# Swaps in an antibody Fv against Holliday junction resolvase

The target is Holliday junction resolvase, possibly a single domain of it: MARTHRSARQAGTRFERQIADYLATHLDDRIDRRVKTGALDKGDIAGVRLPNGQKVVIECKDTTRLNLAGWIGEAQIEAANDGAAIGLVAHKRRGHGQPADQYITMTLADLTTLLGCAP

Starting Fv (numbered sequentially along the heavy chain, H:, and light chain, L:, with target residues left unprefixed): VH: QVQLVQSGAEVKKPGASVKVSCKASGYDFDDNLMNWMRQAPGQGLEWMGWIYPSYGWATYADKFQGRVTFTLDTSISTAYMELSRLRSDDTAVYYCARSERVSRAHLIDKWGQGTLVTVSS VL: DVVMTQSPLSLPVTLGQPASISCRSSQSAVTVYGENYLHWYLQKPGQSPQLLIYLVSKRAWGVPDRFSGSGSGTDFTLKISRVEAEDVGVYYCMQKLLPSYTFGQGTKLEIK

Folding the sequences together gives this model.
């Protein structure tokens, strides 16, 4: 059954909250959903950092159709807007409600940046 | 009006298990962390871990990993701490305490009355 | 592991006089987040601990303004400008550093 426009928007907000709550309780209390500001999109989750202090932008997607190329493009623009080292996408895994089980999509370059990072 | 009411004192033998309950009222139990601490006689406070009721996520301090389990009954807003393979140095007052998010911090701000667990041979 | 060291461990004070308690973290090397999650608790005789100061310097609700907190990095201080009889108890600093919380050993404040 297809979601209504309001139902889809509300589901996306709930997904963002779940991702933010997981990160806040497992990484750092300052991580939260990003407060809407200005015209520049800086992703959905604020306060995420690499061990060396560089920023990570996270874009959240809970839709019925995948668009990995478009989503990564958005995340990269948002990373540039925020001055972040990495822009990645957290997206819904069907049949899995736990935030820890959700998919993360990133470029290989960003994975290399992540794995090569040191305090 | 926030209250955390813990179960009564217990006396246990070494090798046994104990399960302490903490019933919450006056706030949104599901949306706030529940912490567990203990305090041996004449000693300081020691953090044991937390559980997040709405998600069931638990984190245990390294010292207690493998011996402690946190569980919930969300229908009665109650958290449980079970400590197994008890030793005499587990004699302590055990506290539950909630965390509320304040200024982007999960702040431990309300404590239960404590439960004395005595482990003796 | 992070160790929180309090000084002094025992603090006899004359009623009406100031008191100061030091708390030092053994490590500043946990990521850029950790130092501002420093809190102070008071455990009065026979009672559960209660929150006194949070985020270094913010007073919890109902805490008198004679209590103040300060510090940064690895060094933090709790001050009482004029000690009253009701201030007797054990004072704990606590730092949240992922994945855990760490308490100091406690400072027992007594009236001389």

All structures and binding effects here are computed estimates that only experiments could confirm.

## H:A105R, H:H106F and L:Y37K

What happens when CDR-H3 gains arginine and phenylalanine, and CDR-L1 gains lysine?

Result: Predicted binding is stronger, and this variant becomes the best design so far. H:R105 reaches D29 and R30, forming a salt bridge with D29, which alanine only grazes. L:K37 also pairs with D29, replacing tyrosine's hydrogen bonds to D28 and R30. H:F106 trades histidine's bonds to D29 for packing against A24 and T25. Positive charge around D29 plausibly helps, but the swaps share the credit.

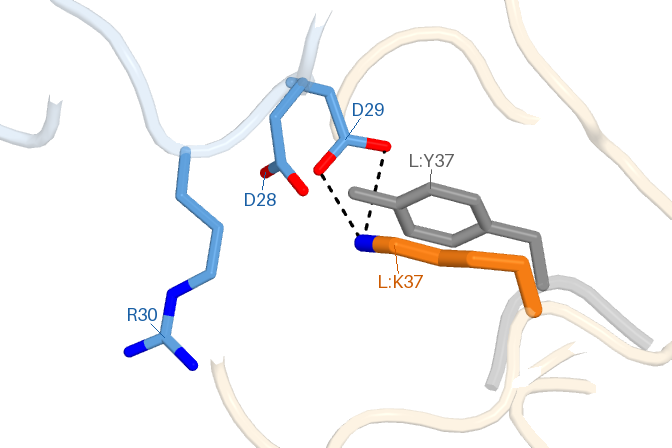
L:Y37K near D28, D29 and R30, with the old binder laid onto the new pose (old side chain gray, new orange, target residues blue). Only one of the repeated predictions is pictured each time, with dashes for its possible hydrogen bonds; the description keeps to bonds found in a majority of the models.

## H:W50H, H:Y55N and H:F106I

How do smaller side chains fare at these aromatic positions in CDR-H2 and CDR-H3?

Result: The predicted effect is negative, so the swaps are dropped. H:H50 retains T25 but loses H26, while H:N55 retains Q18 but loses the hydrogen bond to D21. H:I106 shifts from A24 and T25 to D29. Thinner coverage of the target helix is a likely cause.

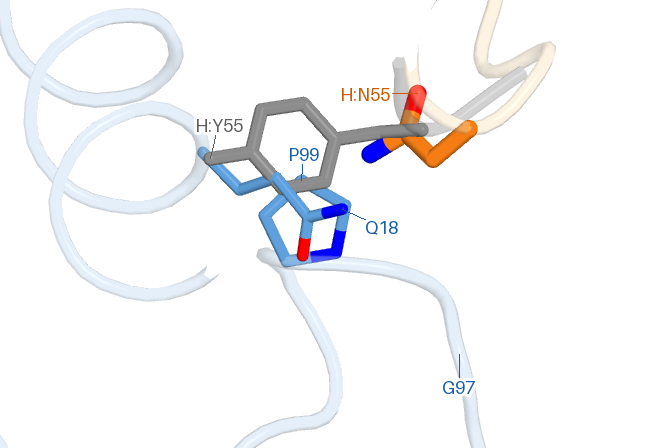
H:Y55N with Q18, G97 and P99, the old binder overlaid on the new pose.

## H:R105S, L:K37L and L:L98K

What if CDR-H3 and CDR-L1 each lose a positive charge while CDR-L3 gains one?

Result: By the model, this variant is far less likely to bind, and it is discarded. No reliable pose emerges, so only the old contacts offer clues. The swaps remove two salt-bridge partners of D29 and put a charge where leucine lies along T25 through D29.

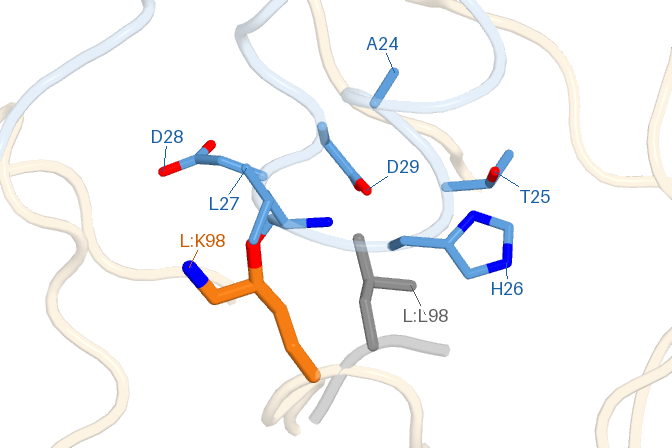
L:L98K beside target residues A24 through D29.

## H:R105S

What does the serine swap in CDR-H3 do alone?

Result: It is predicted to be deleterious, and arginine stays. Arginine lies against D29 and R30 and pairs with D29, whereas serine scarcely reaches D29. Some CDR-L1 packing on R30 and R49 also disappears. A long, positive side chain seems useful here, even with the like-charged R30 nearby.

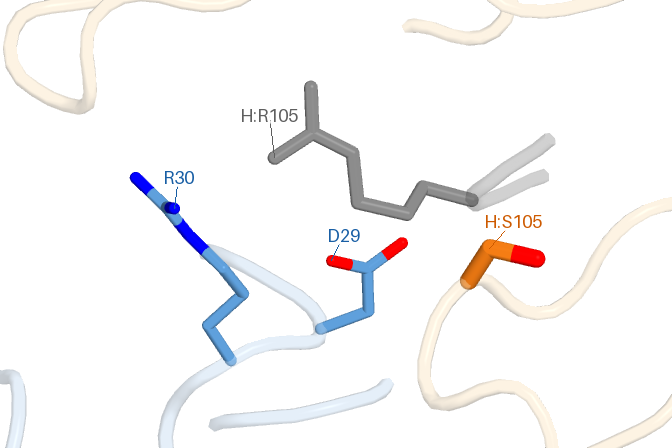
H:R105S beside D29 and R30.

## H:F106I

How does isoleucine compare with phenylalanine in CDR-H3?

Result: The swap is predicted to be neutral, and the best design so far keeps phenylalanine. Isoleucine holds on to A24, exchanges T25 for D29 and adds a backbone hydrogen bond to D29, while L:L98 loses some packing. The ring appears dispensable when another hydrophobic group replaces it. This also points to the CDR-H2 swaps as the trouble in the earlier variant containing H:F106I.

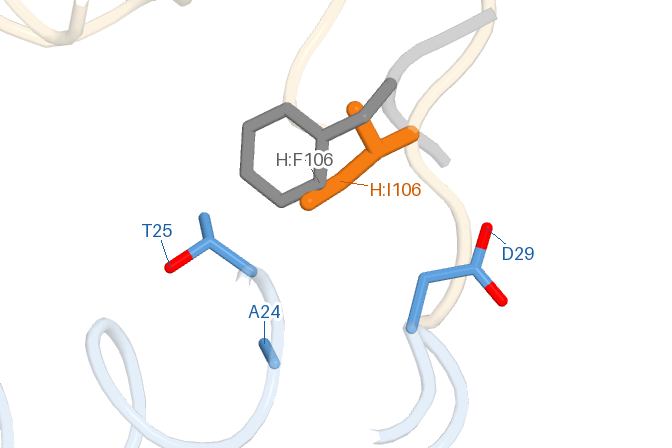
H:F106I with A24, T25 and D29.

## H:Y55R, H:F106M and L:L98E

What follows from arginine in CDR-H2, methionine in CDR-H3 and glutamate in CDR-L3?

Result: Predicted binding is much weaker, and none is kept. The model cannot place this binder with confidence. The swaps remove tyrosine's fit against Q18 and D21 and phenylalanine's against A24 and T25. Glutamate replaces a leucine touching D28 and D29, so repulsion is plausible, though no variant isolates it.

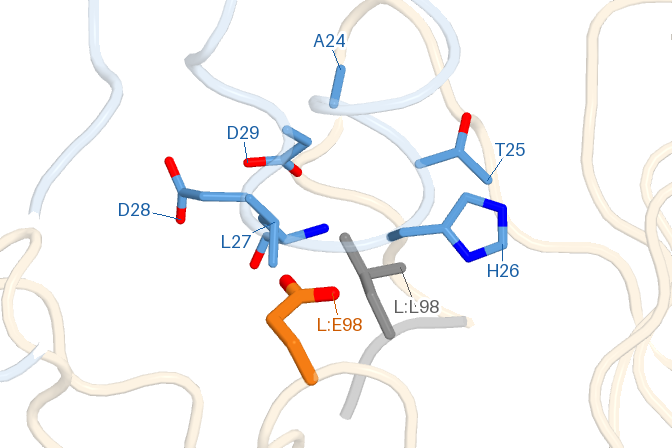
L:L98E alongside target residues A24 through D29.

## H:Y55A

What is the effect of trimming this CDR-H2 tyrosine to alanine?

Result: The variant is less likely to bind, by the model, so tyrosine remains. Alanine still touches Q18 and gains a backbone hydrogen bond to Q98, but tyrosine's packing and hydrogen bond with D21 vanish. H:W57 also loses its bond to Q98. A new salt bridge between H:D31 and R17 apparently cannot compensate.

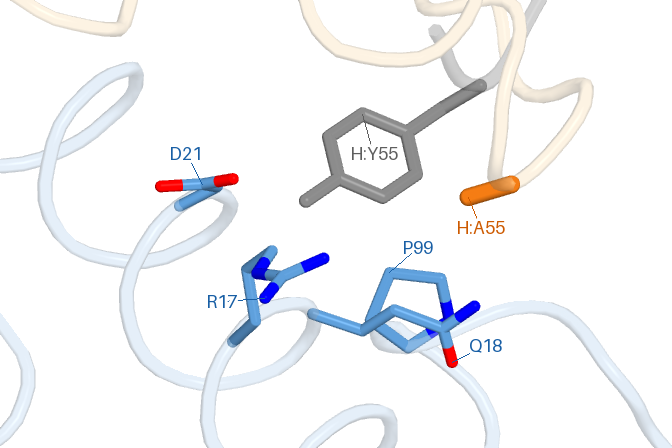
H:Y55A among R17, Q18, D21 and P99.

## L:T31N

Does exchanging threonine for asparagine in CDR-L1 matter?

Result: The swap is predicted to be beneficial and joins the best design so far. Threonine only brushes D28, whereas asparagine hydrogen-bonds to it, probably because its amide donor reaches farther toward the carboxylate. H:R105 loses its salt bridge to D29 but keeps its packing, suggesting that this arginine's value goes beyond that one bond.

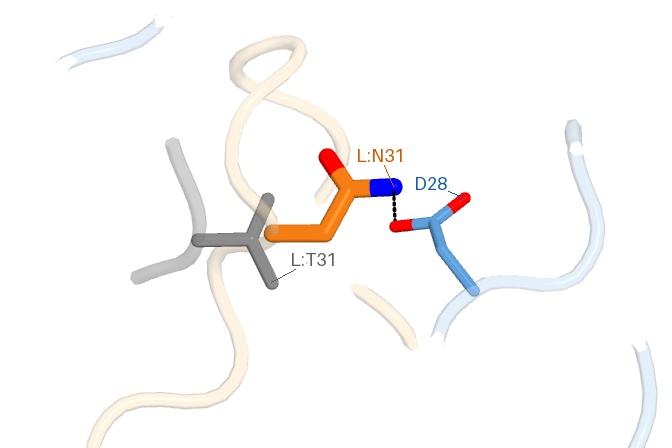
L:T31N next to D28.

## H:Y55L, H:R105F and L:Y33F

How does the design respond to more hydrophobic residues in CDR-H2, CDR-H3 and CDR-L1?

Result: The predicted effect is strongly negative, and the variant is set aside. There is no dependable pose to inspect. The replaced tyrosines hydrogen-bond to D21 and the G47 backbone, and the arginine lies against D29 and R30. None of the new side chains can form hydrogen bonds, which may suit this polar surface poorly.

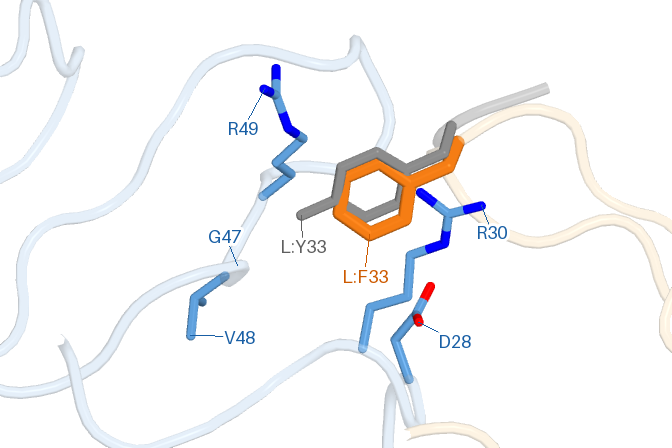
L:Y33F with D28, R30, G47, V48 and R49.

## H:Y52G, H:S54T and H:Y55I

What comes of placing glycine, threonine and isoleucine together in CDR-H2?

Result: The combination is predicted to be severely damaging and is not adopted. H:Y52 bonds to D21 and rests against D21 and T25, while glycine makes no lasting contact. H:I55 keeps only Q18, and neither residue at H:54 steadily touches the target. Losing both tyrosines' hold on D21 probably matters, and glycine may also loosen the loop.

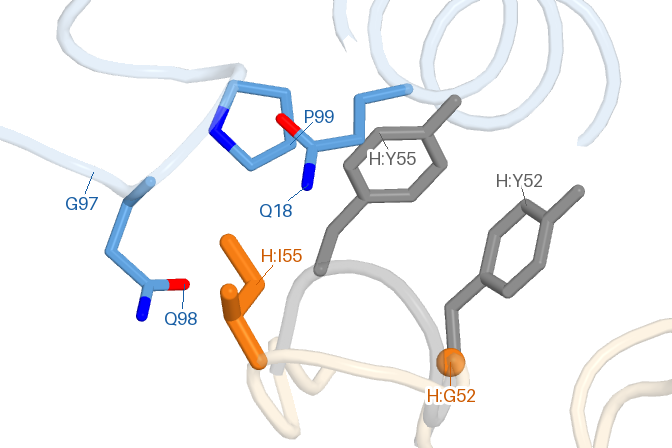
H:Y55I and H:Y52G with Q18, G97, Q98 and P99, the old binder superimposed on the new pose.

## H:W50N

What happens when asparagine replaces this CDR-H2 tryptophan?

Result: Predicted binding is weaker, so tryptophan is retained. Its broad ring covers T25 and H26, whereas asparagine finds no stable partner on the target. H:R105 regains its D29 salt bridge but leaves R30. As with the earlier histidine, a smaller side chain seems unable to span this patch.

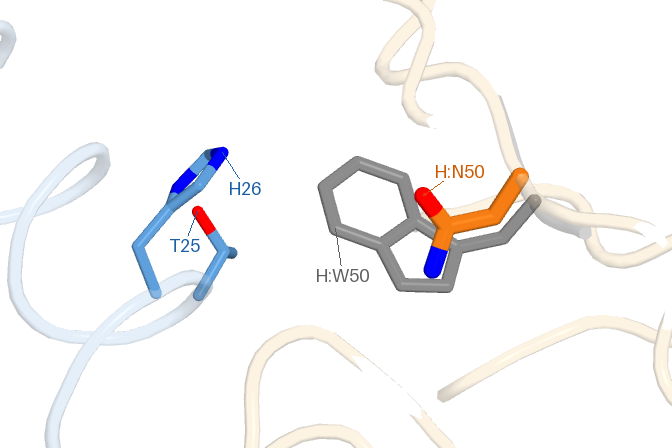
H:W50N near T25 and H26.

## H:F106D

How does aspartate fare at this CDR-H3 position?

Result: The model rates the variant far less likely to bind, and phenylalanine stays. Packing against A24 and T25 gives way to a carboxylate pressed against the negative D29, and H:R105 loses its hold on D29 and R30. Since isoleucine is predicted to be tolerated, repulsion and lost hydrophobic contact are likelier causes than the missing ring.

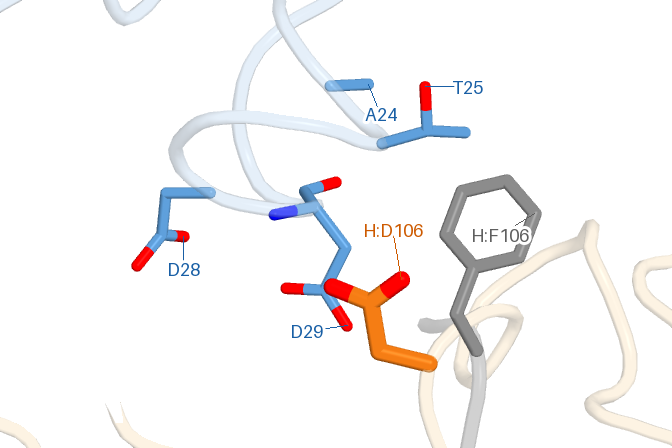
H:F106D with A24, T25, D28 and D29.

## H:D31Q, H:W50L and H:R105Y

What does one swap in each heavy-chain CDR produce?

Result: Together they are predicted to be highly deleterious, leaving the best design so far unchanged. The model settles on no trustworthy pose. Glutamine should ease repulsion between H:D31 and D21, but any benefit is presumably outweighed by replacing the tryptophan on T25 and H26 and the arginine on D29 and R30.

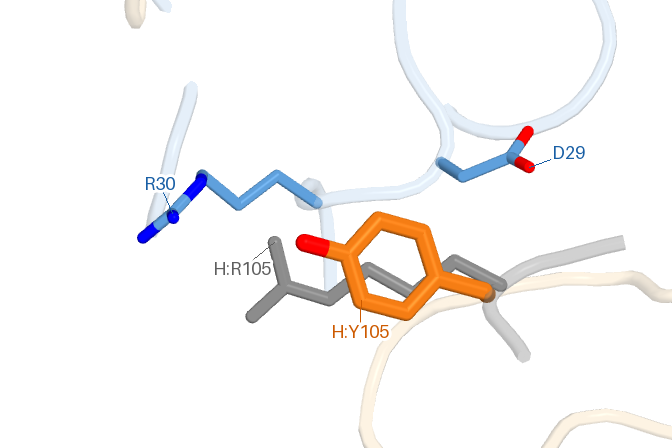
H:R105Y next to D29 and R30.

## L:Y33L

How does leucine compare with this CDR-L1 tyrosine?

Result: Predicted binding is much weaker, so tyrosine is kept. Leucine still meets R30 and R49 but loses D28 and G47, including the hydrogen bond to the G47 backbone. Nearby, L:N31 loses its bond to D28 and L:V32 its contact with R49. The tyrosine appears to anchor the loop, although this swap cannot separate the roles of ring and hydroxyl.

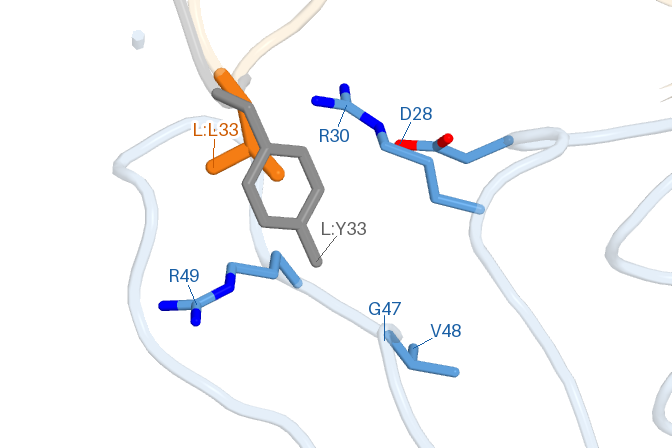
L:Y33L among D28, R30, G47, V48 and R49.

## The final design

The best design overall carries H:A105R, H:H106F, L:T31N and L:Y37K. By the model, it is far more likely to bind than the starting Fv, with moderate confidence in the predicted interface.

Final sequence: VH: QVQLVQSGAEVKKPGASVKVSCKASGYDFDDNLMNWMRQAPGQGLEWMGWIYPSYGWATYADKFQGRVTFTLDTSISTAYMELSRLRSDDTAVYYCARSERVSRRFLIDKWGQGTLVTVSS VL: DVVMTQSPLSLPVTLGQPASISCRSSQSAVNVYGENKLHWYLQKPGQSPQLLIYLVSKRAWGVPDRFSGSGSGTDFTLKISRVEAEDVGVYYCMQKLLPSYTFGQGTKLEIK

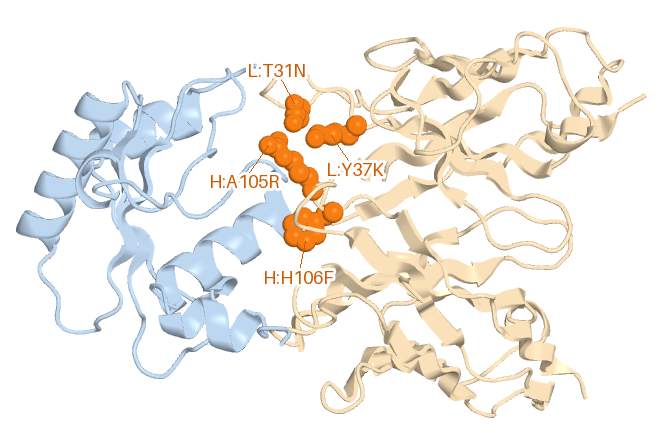
The whole final complex, with the target pale blue, the binder pale orange and side chains that differ from the start as orange spheres.

## What this target wants from a binder

Along the helix from Q18 to H26, the predictions favor large aromatics: tryptophan at H:50 over T25 and H26, and tyrosines at H:52 and H:55 bonding to D21. H:Y52 is tested only in combination, and H:W57, which also lines the helix, is untested. H:106 suits a hydrophobic residue, either phenylalanine or isoleucine.

At the acidic D28 and D29, the predictions favor hydrogen-bond donors and long, positive side chains: asparagine at L:31 and arginine at H:105. L:K37 and L:K96 pair with D29 and L:L98 packs alongside, though none is tested alone. Tyrosine at L:33 is strongly favored, linking this target loop to G47 and R49.

The predictions argue against placing an acid beside D29, shrinking H:W50, H:Y55, H:R105 or L:Y33, and replacing several polar contact residues with purely hydrophobic ones.